# Refining a nanobody against a DUF1798 protein

The target was a DUF1798 domain-containing protein from Bacillales. Its binding site was a mostly helical surface where aromatic and aliphatic side chains lay beside charged and polar ones.

Target sequence: MQLIDKTYQLIEECDACLHRFQEMRRLDKEPDFFQEVKPHVDEVHTRIHEWQQQSTNWIKSTYPKNLYVQQIDHAADAMEQFVVQSFFKGTSKKRFIQSIQSAQYTLKLLATKIEEGEDGA

Starting nanobody: QVQLQESGGGLVQAGGSLRLSCTTSGFRSGAYLSSWFRQAPGEEREFVGAIFHGGRFAYYADSVKGRFTISRDNAKNTFYLQMNSLKTEDTAVYYCAAEDPRLRSGGGKIYWGQGTQVTVSS

In silico complex, binder last:
């Protein structure tokens, strides 16, 4: 899977995290840890790690303007945290949404930089 | 190499409290998933609870909800199990476990402590 595809998958996961958070609060539901939470968090954590490694390598080899490894590391750390938080109804809504928006901004910026390099944008 | 060591086990009367510690070494602070399990003689190892590195909230087995609390101190590479309102059925060897899954699904490695005995007398 190419880096651009991994980046779009994580943008989709950010949206999924928001919807899951709203669903858990609306239903007042406690998810099953072994059947729901852990399998999903494990999968996303692996995708974040692979994306982080590939994004870092891509930045170091292409030197995109105004996109830095520190932003990639921040987004990865945020996503690792909020994918777990999305299952908890007690999560602070404002901070949670802001964290998702910040990570999505970085993901979308990376996607833009990759597409500019591929298509002569 | 990753190592885990439990401490704080012992004998306590029913209704009492006990705090277990799990000190980790050999991997990054804040293991991906930090968990507690227990095993009574002749029984299968039972999940007690767990907390993800990035999460604020722990997950608990129904049998211990409201009585047990998991916390962690990342600066000390240690996580804890606070056990309150102990019952005789809580008697078991308690194990800490830590997971470092940075690879594909199902590829995470789980490291176990050696166990600490908790005995709750009536």
């Amino acid at each position: 899977m190419q880096l651009i595809d991994k980046t779009y998958q994580l943008i989709e996961e950010c949206d999924a995290c928001l919807h899951r958070f709203q669903e858990m609060r609306r239903l007042d539901k406690e998810p099953d840890f072994f059947q729901e939470v852990k399998p999903h968090v494990d999968e996303v954590h692996t995708r974040i790690h692979e994306w982080q490694q590939q994004s870092t390598n891509w930045i170091k080899s292409t030197y995109p303007k105004n996109l830095y490894v520190q932003q990639i590391d921040h987004a990865a750390d945020a996503m690792e945290q909020f994918v777990v938080q999305s299952f908890f109804k007690g999560t602070s809504k404002k901070r949670f949404i802001q964290s998702i928006q910040s990570a999505q901004y970085t993901l979308k910026l990376l996607a833009t930089k990759i597409e500019e390099g591929e298509d002569g944008a | 190499q990753v190592q885990l060591q439990e401490s704080g086990g012992g004998l306590v009367q029913a209704g009492g409290s006990l705090r277990l510690s799990c000190t980790t070494s050999g991997f990054r602070s804040g293991a991906y998933l930090s968990s507690w399990f227990r095993q009574a003689p002749g029984e299968e190892r039972e999940f007690v609870g767990a907390i993800f590195h990035g999460g604020r909230f722990a997950y608990y087995a129904d049998s211990v909800k409201g009585r047990f609390t998991i916390s962690r101190d990342n600066a000390k590479n240690t996580f804890y199990l606070q056990m309150n309102s102990l019952k005789t059925e809580d008697t078991a060897v308690y194990y800490c476990a830590a997971e470092d899954p940075r690879l594909r699904s199902g590829g995470g490695k789980i490291y176990w402590g050696q166990g600490t005995q908790v005995t709750v007398s009536s």

Residues are numbered sequentially along each chain, not by an antibody convention. Every structure and outcome was computed, and none was measured in a laboratory.

In the starting model, binder residues L33, F47, A50, F52 and Y59 surrounded target F33. Binder Y32 hydrogen-bonded to target D42, while binder E99 and K65 formed salt bridges with target K38 and E30, respectively. Each round modified the best design so far, called the baseline.

## Round 1: F57→L and A58→S

Predicted binding after F57→L and A58→S was far weaker. In CDR2, F57 had rested against target F88 and T91, while A58 grazed F88. The variant could not be placed reliably. Leucine may have been a poor replacement for a broad aromatic face, although the serine could also have contributed. Neither was kept.

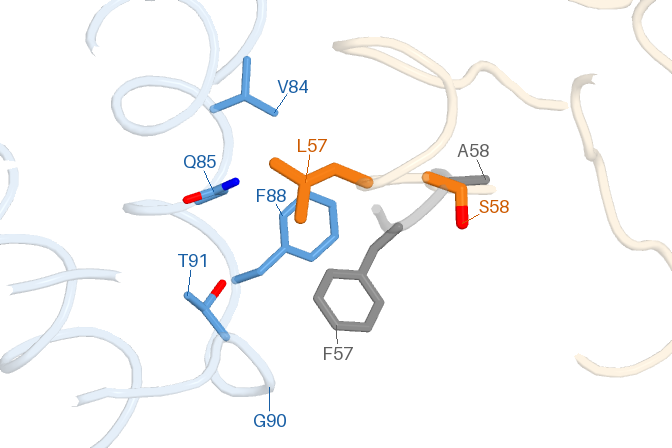
F57→L and A58→S overlaid on the baseline pose, with old side chains gray, new ones orange, and target residues including F88 and T91 blue. Here and below, any dashes link polar atoms that lie close in one sampled model; the text follows the consensus of the predictions, so the two can differ.

## Round 2: F52→Y and P101→F

F52→Y and P101→F yielded a binder predicted to grip the target more firmly. In CDR2, Y52 preserved packing against target F33, V41 and V84, exchanged K38 for H45, and added a hydrogen bond to D42. In CDR3, F101 lay against target H45 and H49, where proline had only brushed H45.

Binder Y32 also traded its hydrogen bond to the target D42 backbone for one to H45, and binder F57 gained contact with target Q85. The added hydroxyl, the larger ring at 101, or both could explain the gain. This variant became the baseline.

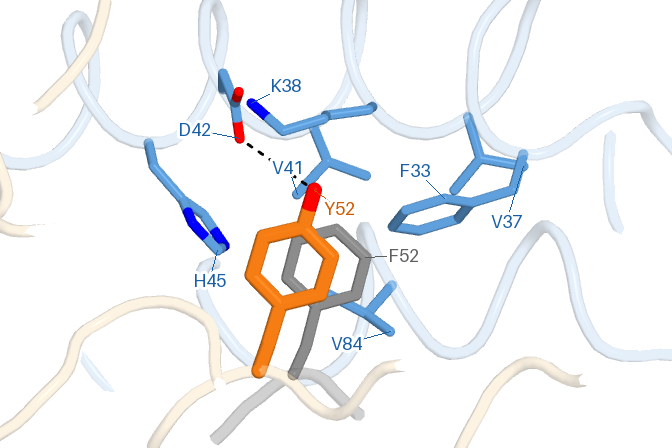
F52→Y among target F33, V41, D42, H45 and V84.

## Round 3: Y52→F and G108→R

The Y52→F, G108→R variant showed poorer predicted binding. Position 52 lost its hydrogen bond to target D42, and binder Y32 lost its bond to target H45. In CDR3, where glycine had made no lasting contact, R108 formed a salt bridge with target D42 and a hydrogen bond to H45. These apparently did not compensate for the missing hydroxyl, and the baseline stood.

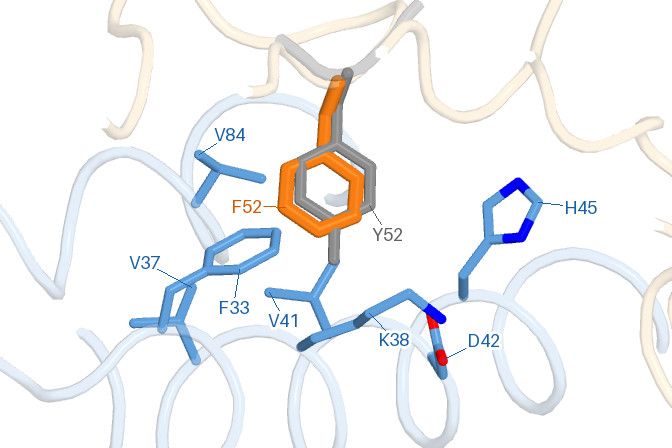
Y52→F beside target F33, K38, V41 and D42.

## Round 4: L33→Q and R56→Q

The computed effect of L33→Q and R56→Q was strongly detrimental, leaving no dependable pose. L33 in CDR1 had packed against target F33 and K38, while R56 in CDR2 sat near the similarly charged target R95. Removing that repulsion should have helped, so placing a polar amide in the hydrophobic cluster seemed the likelier cause. Both were discarded.

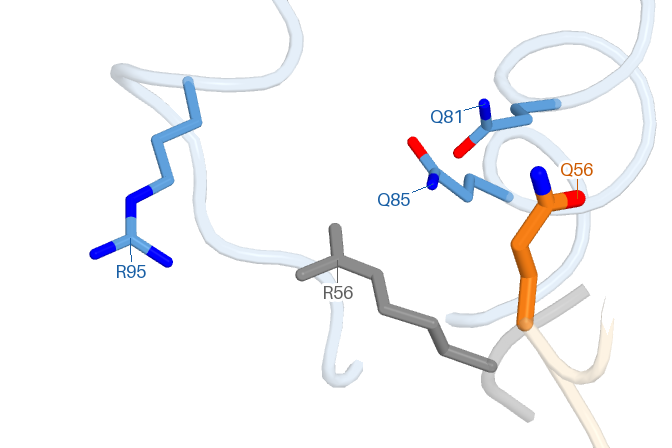
R56→Q overlaid on the baseline pose near target Q81, Q85 and R95.

## Round 5: A50→P and F57→P

If A50→P and F57→P were made, binding would be expected to suffer severely. These CDR2 residues had touched target F33 and Q85, respectively, but the variant adopted a different pose in which neither proline held a contact. Proline restricts the backbone and lacks an amide hydrogen, so it may have distorted CDR2. The baseline was retained.

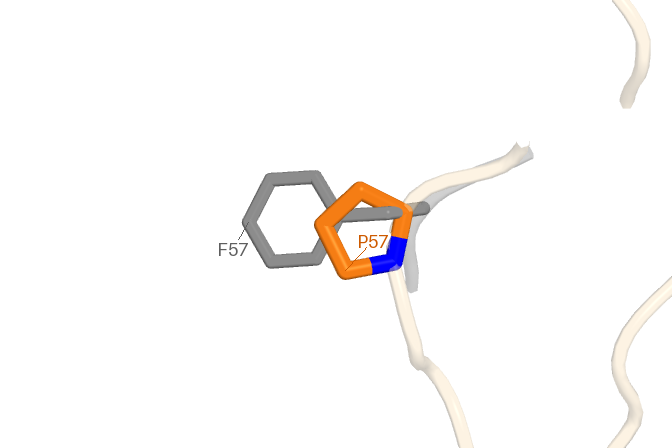
F57→P with the old binder overlaid on the new pose and no target residue near enough to draw.

## Round 6: Y32→F and Y52→D

With Y32→F and Y52→D in place, the target was predicted to be engaged far worse than by the baseline. Both Y32 in CDR1 and Y52 had hydrogen-bonded to target D42. No trustworthy pose emerged, perhaps because phenylalanine could not donate that bond and aspartate brought negative charge toward a carboxylate. The pair was dropped.

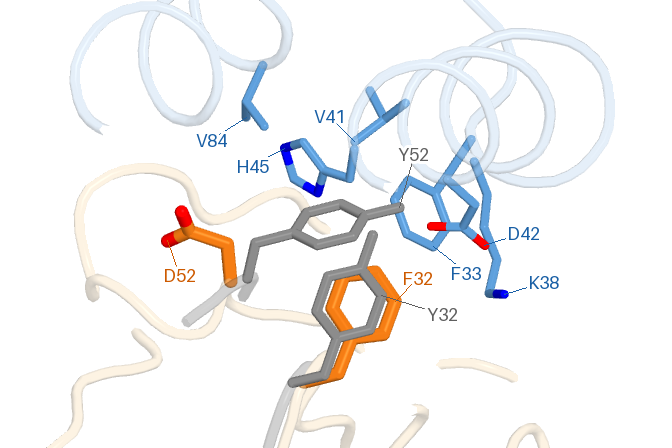
Y32→F and Y52→D overlaid on the baseline pose beside target V41, D42 and H45.

## Round 7: E99→R and L103→D

Modelled binding after E99→R and L103→D was much weaker, and the binder's placement became uncertain. In CDR3, E99 had paired with target K38, despite lying near the acidic D42, and L103 had leaned on target H49. Reversing the charge beside a lysine, losing the nonpolar contact, or both may have been responsible. Neither was carried forward.

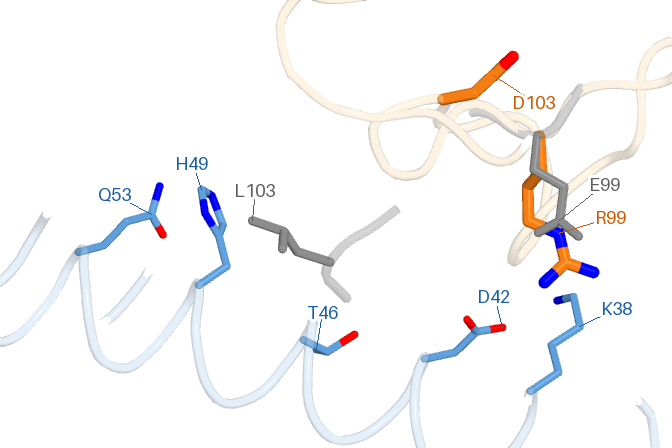
E99→R and L103→D overlaid on the baseline pose near target K38, D42 and H49.

## Round 8: Y32→I and L103→T

Y32→I and L103→T yielded a binder expected to hold the target far less firmly. I32 merely skimmed target H45, whereas tyrosine had packed against and hydrogen-bonded to both D42 and H45. T103 lost leucine's contact with target H49. The pose shifted, separating binder F57 from target Q85 and pairing binder R102 with target E80. That salt bridge was apparently insufficient compensation, and the baseline remained.

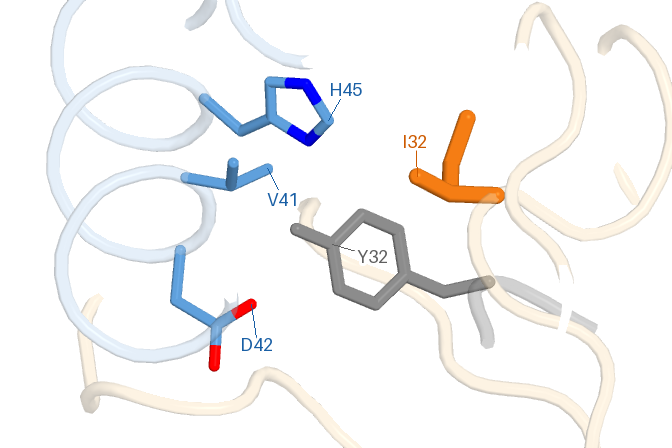
Y32→I beside target V41, D42 and H45.

## Round 9: R56→Y and F101→Q

The R56→Y, F101→Q variant showed essentially unchanged predicted binding. Y56 removed a positive charge near target R95 but made only glancing contact with Q81 and Q85. Q101 gave up the ring's packing against target H45 and H49. Either both positions mattered little or their effects cancelled. The variant was not adopted.

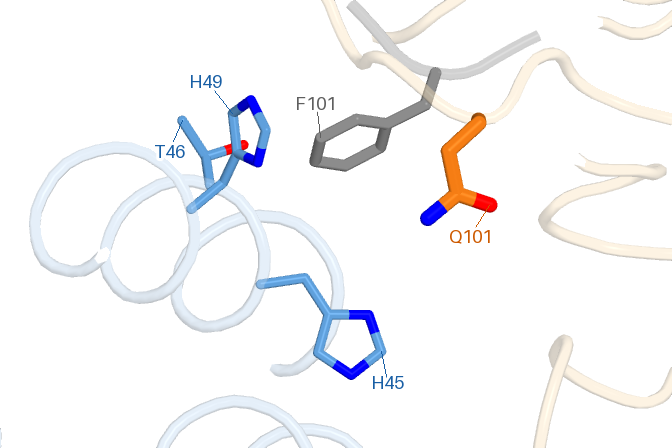
F101→Q near target H45, T46 and H49.

## Round 10: Y32→L and Y52→H

The predicted effect of Y32→L and Y52→H was highly unfavorable. Both tyrosines had bonded to target D42 and packed against H45, but the new contacts could not be assigned with confidence. Leucine has no side-chain hydrogen-bond donor, and histidine may have been too short or too polar for its surroundings. Both were set aside.

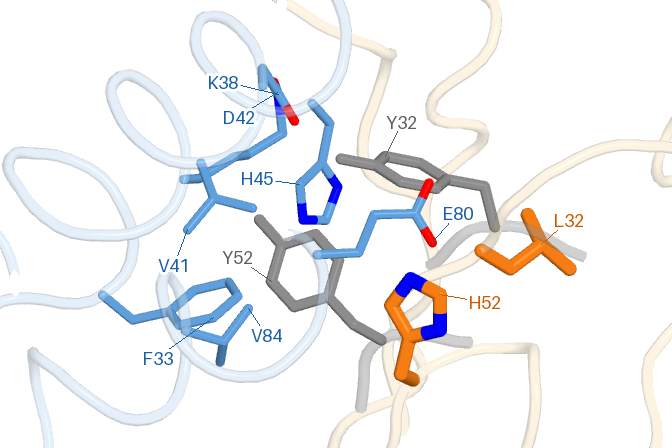
Y32→L and Y52→H with target F33, D42, H45 and V84.

## Round 11: Y32→N and L103→H

If Y32→N and L103→H were made, the model indicated, binding would probably be compromised. N32 retained packing and a hydrogen bond with target H45 but lost D42, plausibly because asparagine was too short to span both. H103 left target H49, which binder R102 now touched, and binder F101 lost its packing on target H45. The baseline was kept.

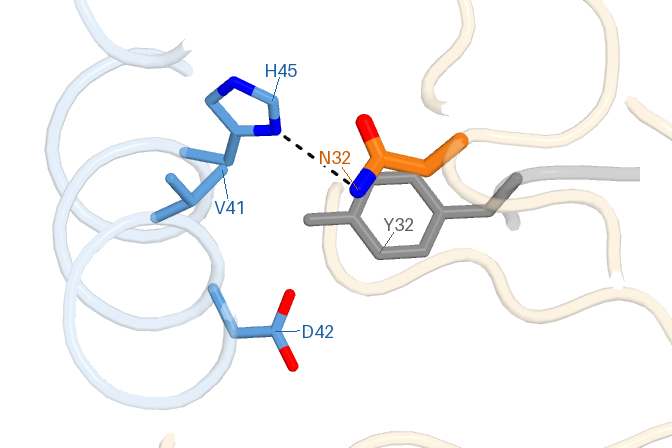
Y32→N near target V41, D42 and H45.

## Round 12: Y52→H and E99→P

With Y52→H and E99→P in place, computed engagement of the target was far poorer, with no well-defined pose. The substitutions removed both the tyrosine linking target F33, V41 and V84 to D42 and the carboxylate paired with target K38. Proline may also have reshaped CDR3. These causes could not be separated, and the variant was rejected.

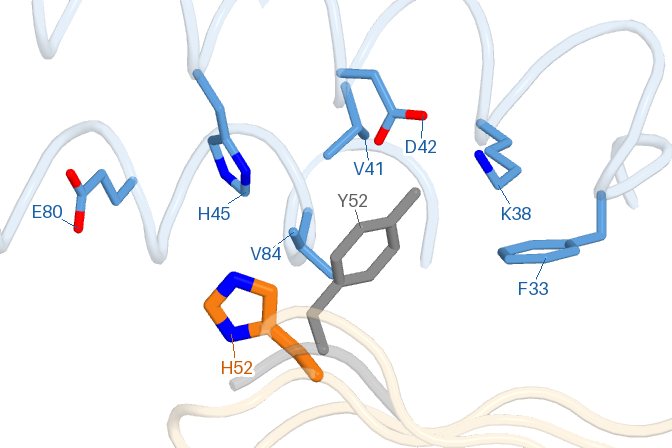
Y52→H overlaid on the baseline pose among target F33, V41, D42 and V84.

## Round 13: L33→I and F57→V

Binding after L33→I and F57→V was predicted to be much weaker. Binder L33 had met target F33 and K38, and binder F57 had met target Q85; the variant gave no reliable arrangement. Both replacements were hydrophobic but branched close to the backbone, suggesting that shape and reach mattered at one or both positions. Neither was retained.

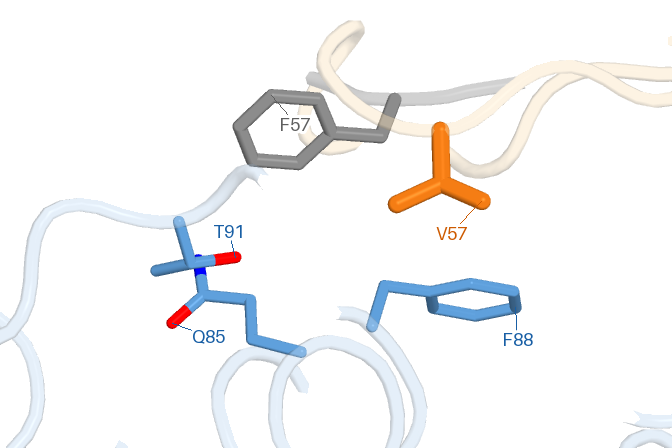
F57→V beside target Q85, F88 and T91.

## Round 14: Y52→L and G54→K

Y52→L and G54→K yielded a binder with a far looser predicted grip and an uncertain pose. Leucine lacked both the ring that had met target F33 and the hydroxyl that had reached D42. G54 in CDR2 had only brushed target Q81. Earlier results made the loss of Y52 a plausible cause, while the lysine's effect remained unknown. The baseline stood.

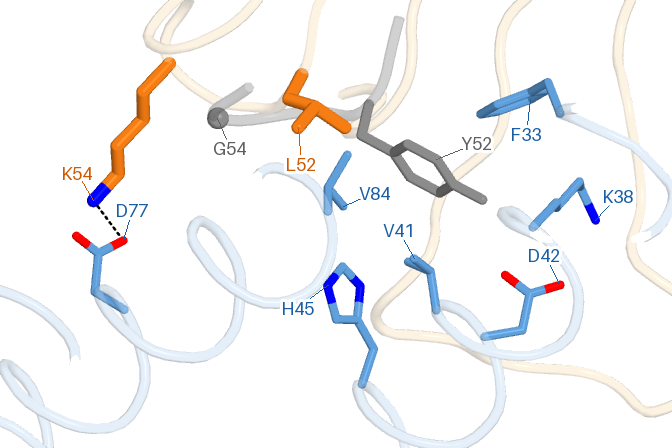
Y52→L and G54→K with target F33, D42, D77 and V84.

## Round 15: G54→K and G108→R

The G54→K, G108→R variant showed better predicted binding and became the baseline. Both glycines had made little or no contact. K54 now formed salt bridges with target D77 and E80 and packed against E80. R108 lay against target D42, forming a salt bridge with its side chain and hydrogen bonds to its backbone and to T46, despite the nearby positive charge of target K38.

Each substitution had previously appeared in a poorer variant lacking Y52, suggesting that tyrosine removal drove those losses. The present gain could not be assigned to either new residue alone.

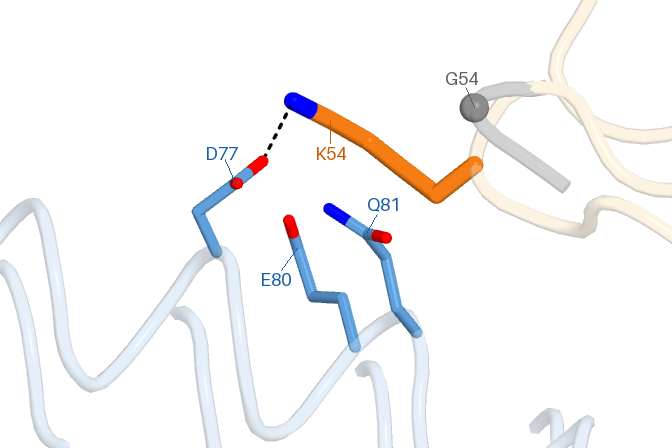
G54→K beside target D77, E80 and Q81.

## Round 16: L103→R and G106→L

The modelled effect of L103→R and G106→L was detrimental. In CDR3, L103 had packed against target H49 and E50, whereas arginine found no stable partner. Position 106 made no persistent contact before or after, so the contacts could not explain any contribution from it. Lost packing or reduced loop flexibility may have mattered. Neither substitution was kept.

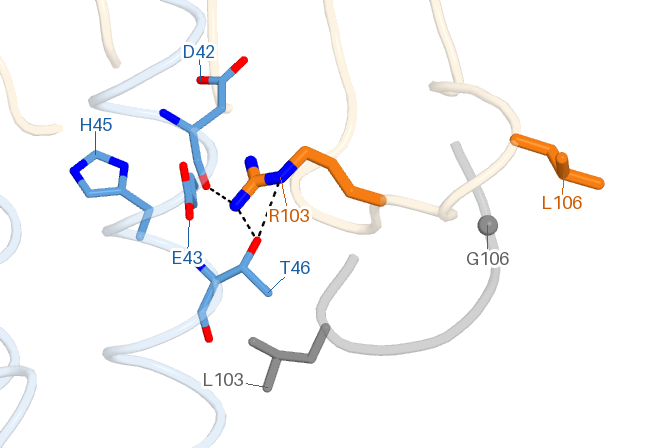
L103→R and G106→L near target D42, E43, H45 and T46, with the old binder overlaid on the new pose.

## The resulting design

The best design came from round 15 and carried F52→Y, G54→K, P101→F and G108→R. It had a confidently modelled interface and was predicted to bind far better than the starting nanobody.

Final sequence: QVQLQESGGGLVQAGGSLRLSCTTSGFRSGAYLSSWFRQAPGEEREFVGAIYHKGRFAYYADSVKGRFTISRDNAKNTFYLQMNSLKTEDTAVYYCAAEDFRLRSGGRKIYWGQGTQVTVSS

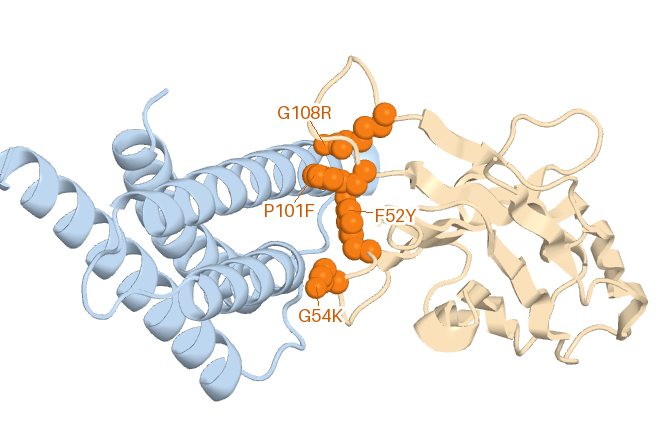
The final complex, with the target pale blue, the binder pale orange, and side chains differing from the start as orange spheres.

## What this target wants from a binder

Because substitutions came in pairs, preferences at individual positions remained inferences. The predictions favored tyrosines at binder positions 32 and 52, each combining ring packing with a hydrogen bond to target D42. Every variant that replaced either tyrosine fared worse. They also favored keeping binder L33 and F57 against the hydrophobic surface around target F33 and F88, which binder F47, A50 and Y59 helped cover.

Around this core, the predictions favored complementary charges: binder K54 facing target D77 and E80, binder R108 facing target D42, and binder E99 facing target K38. Leucine appeared to suit binder position 103, while positions 56 and 101 seemed more tolerant.

The changes to avoid, according to the predictions, were prolines at binder positions 50, 57 and 99, smaller or differently branched side chains in the core, polar replacements for L33 or L103, and new charges gained at the expense of Y52.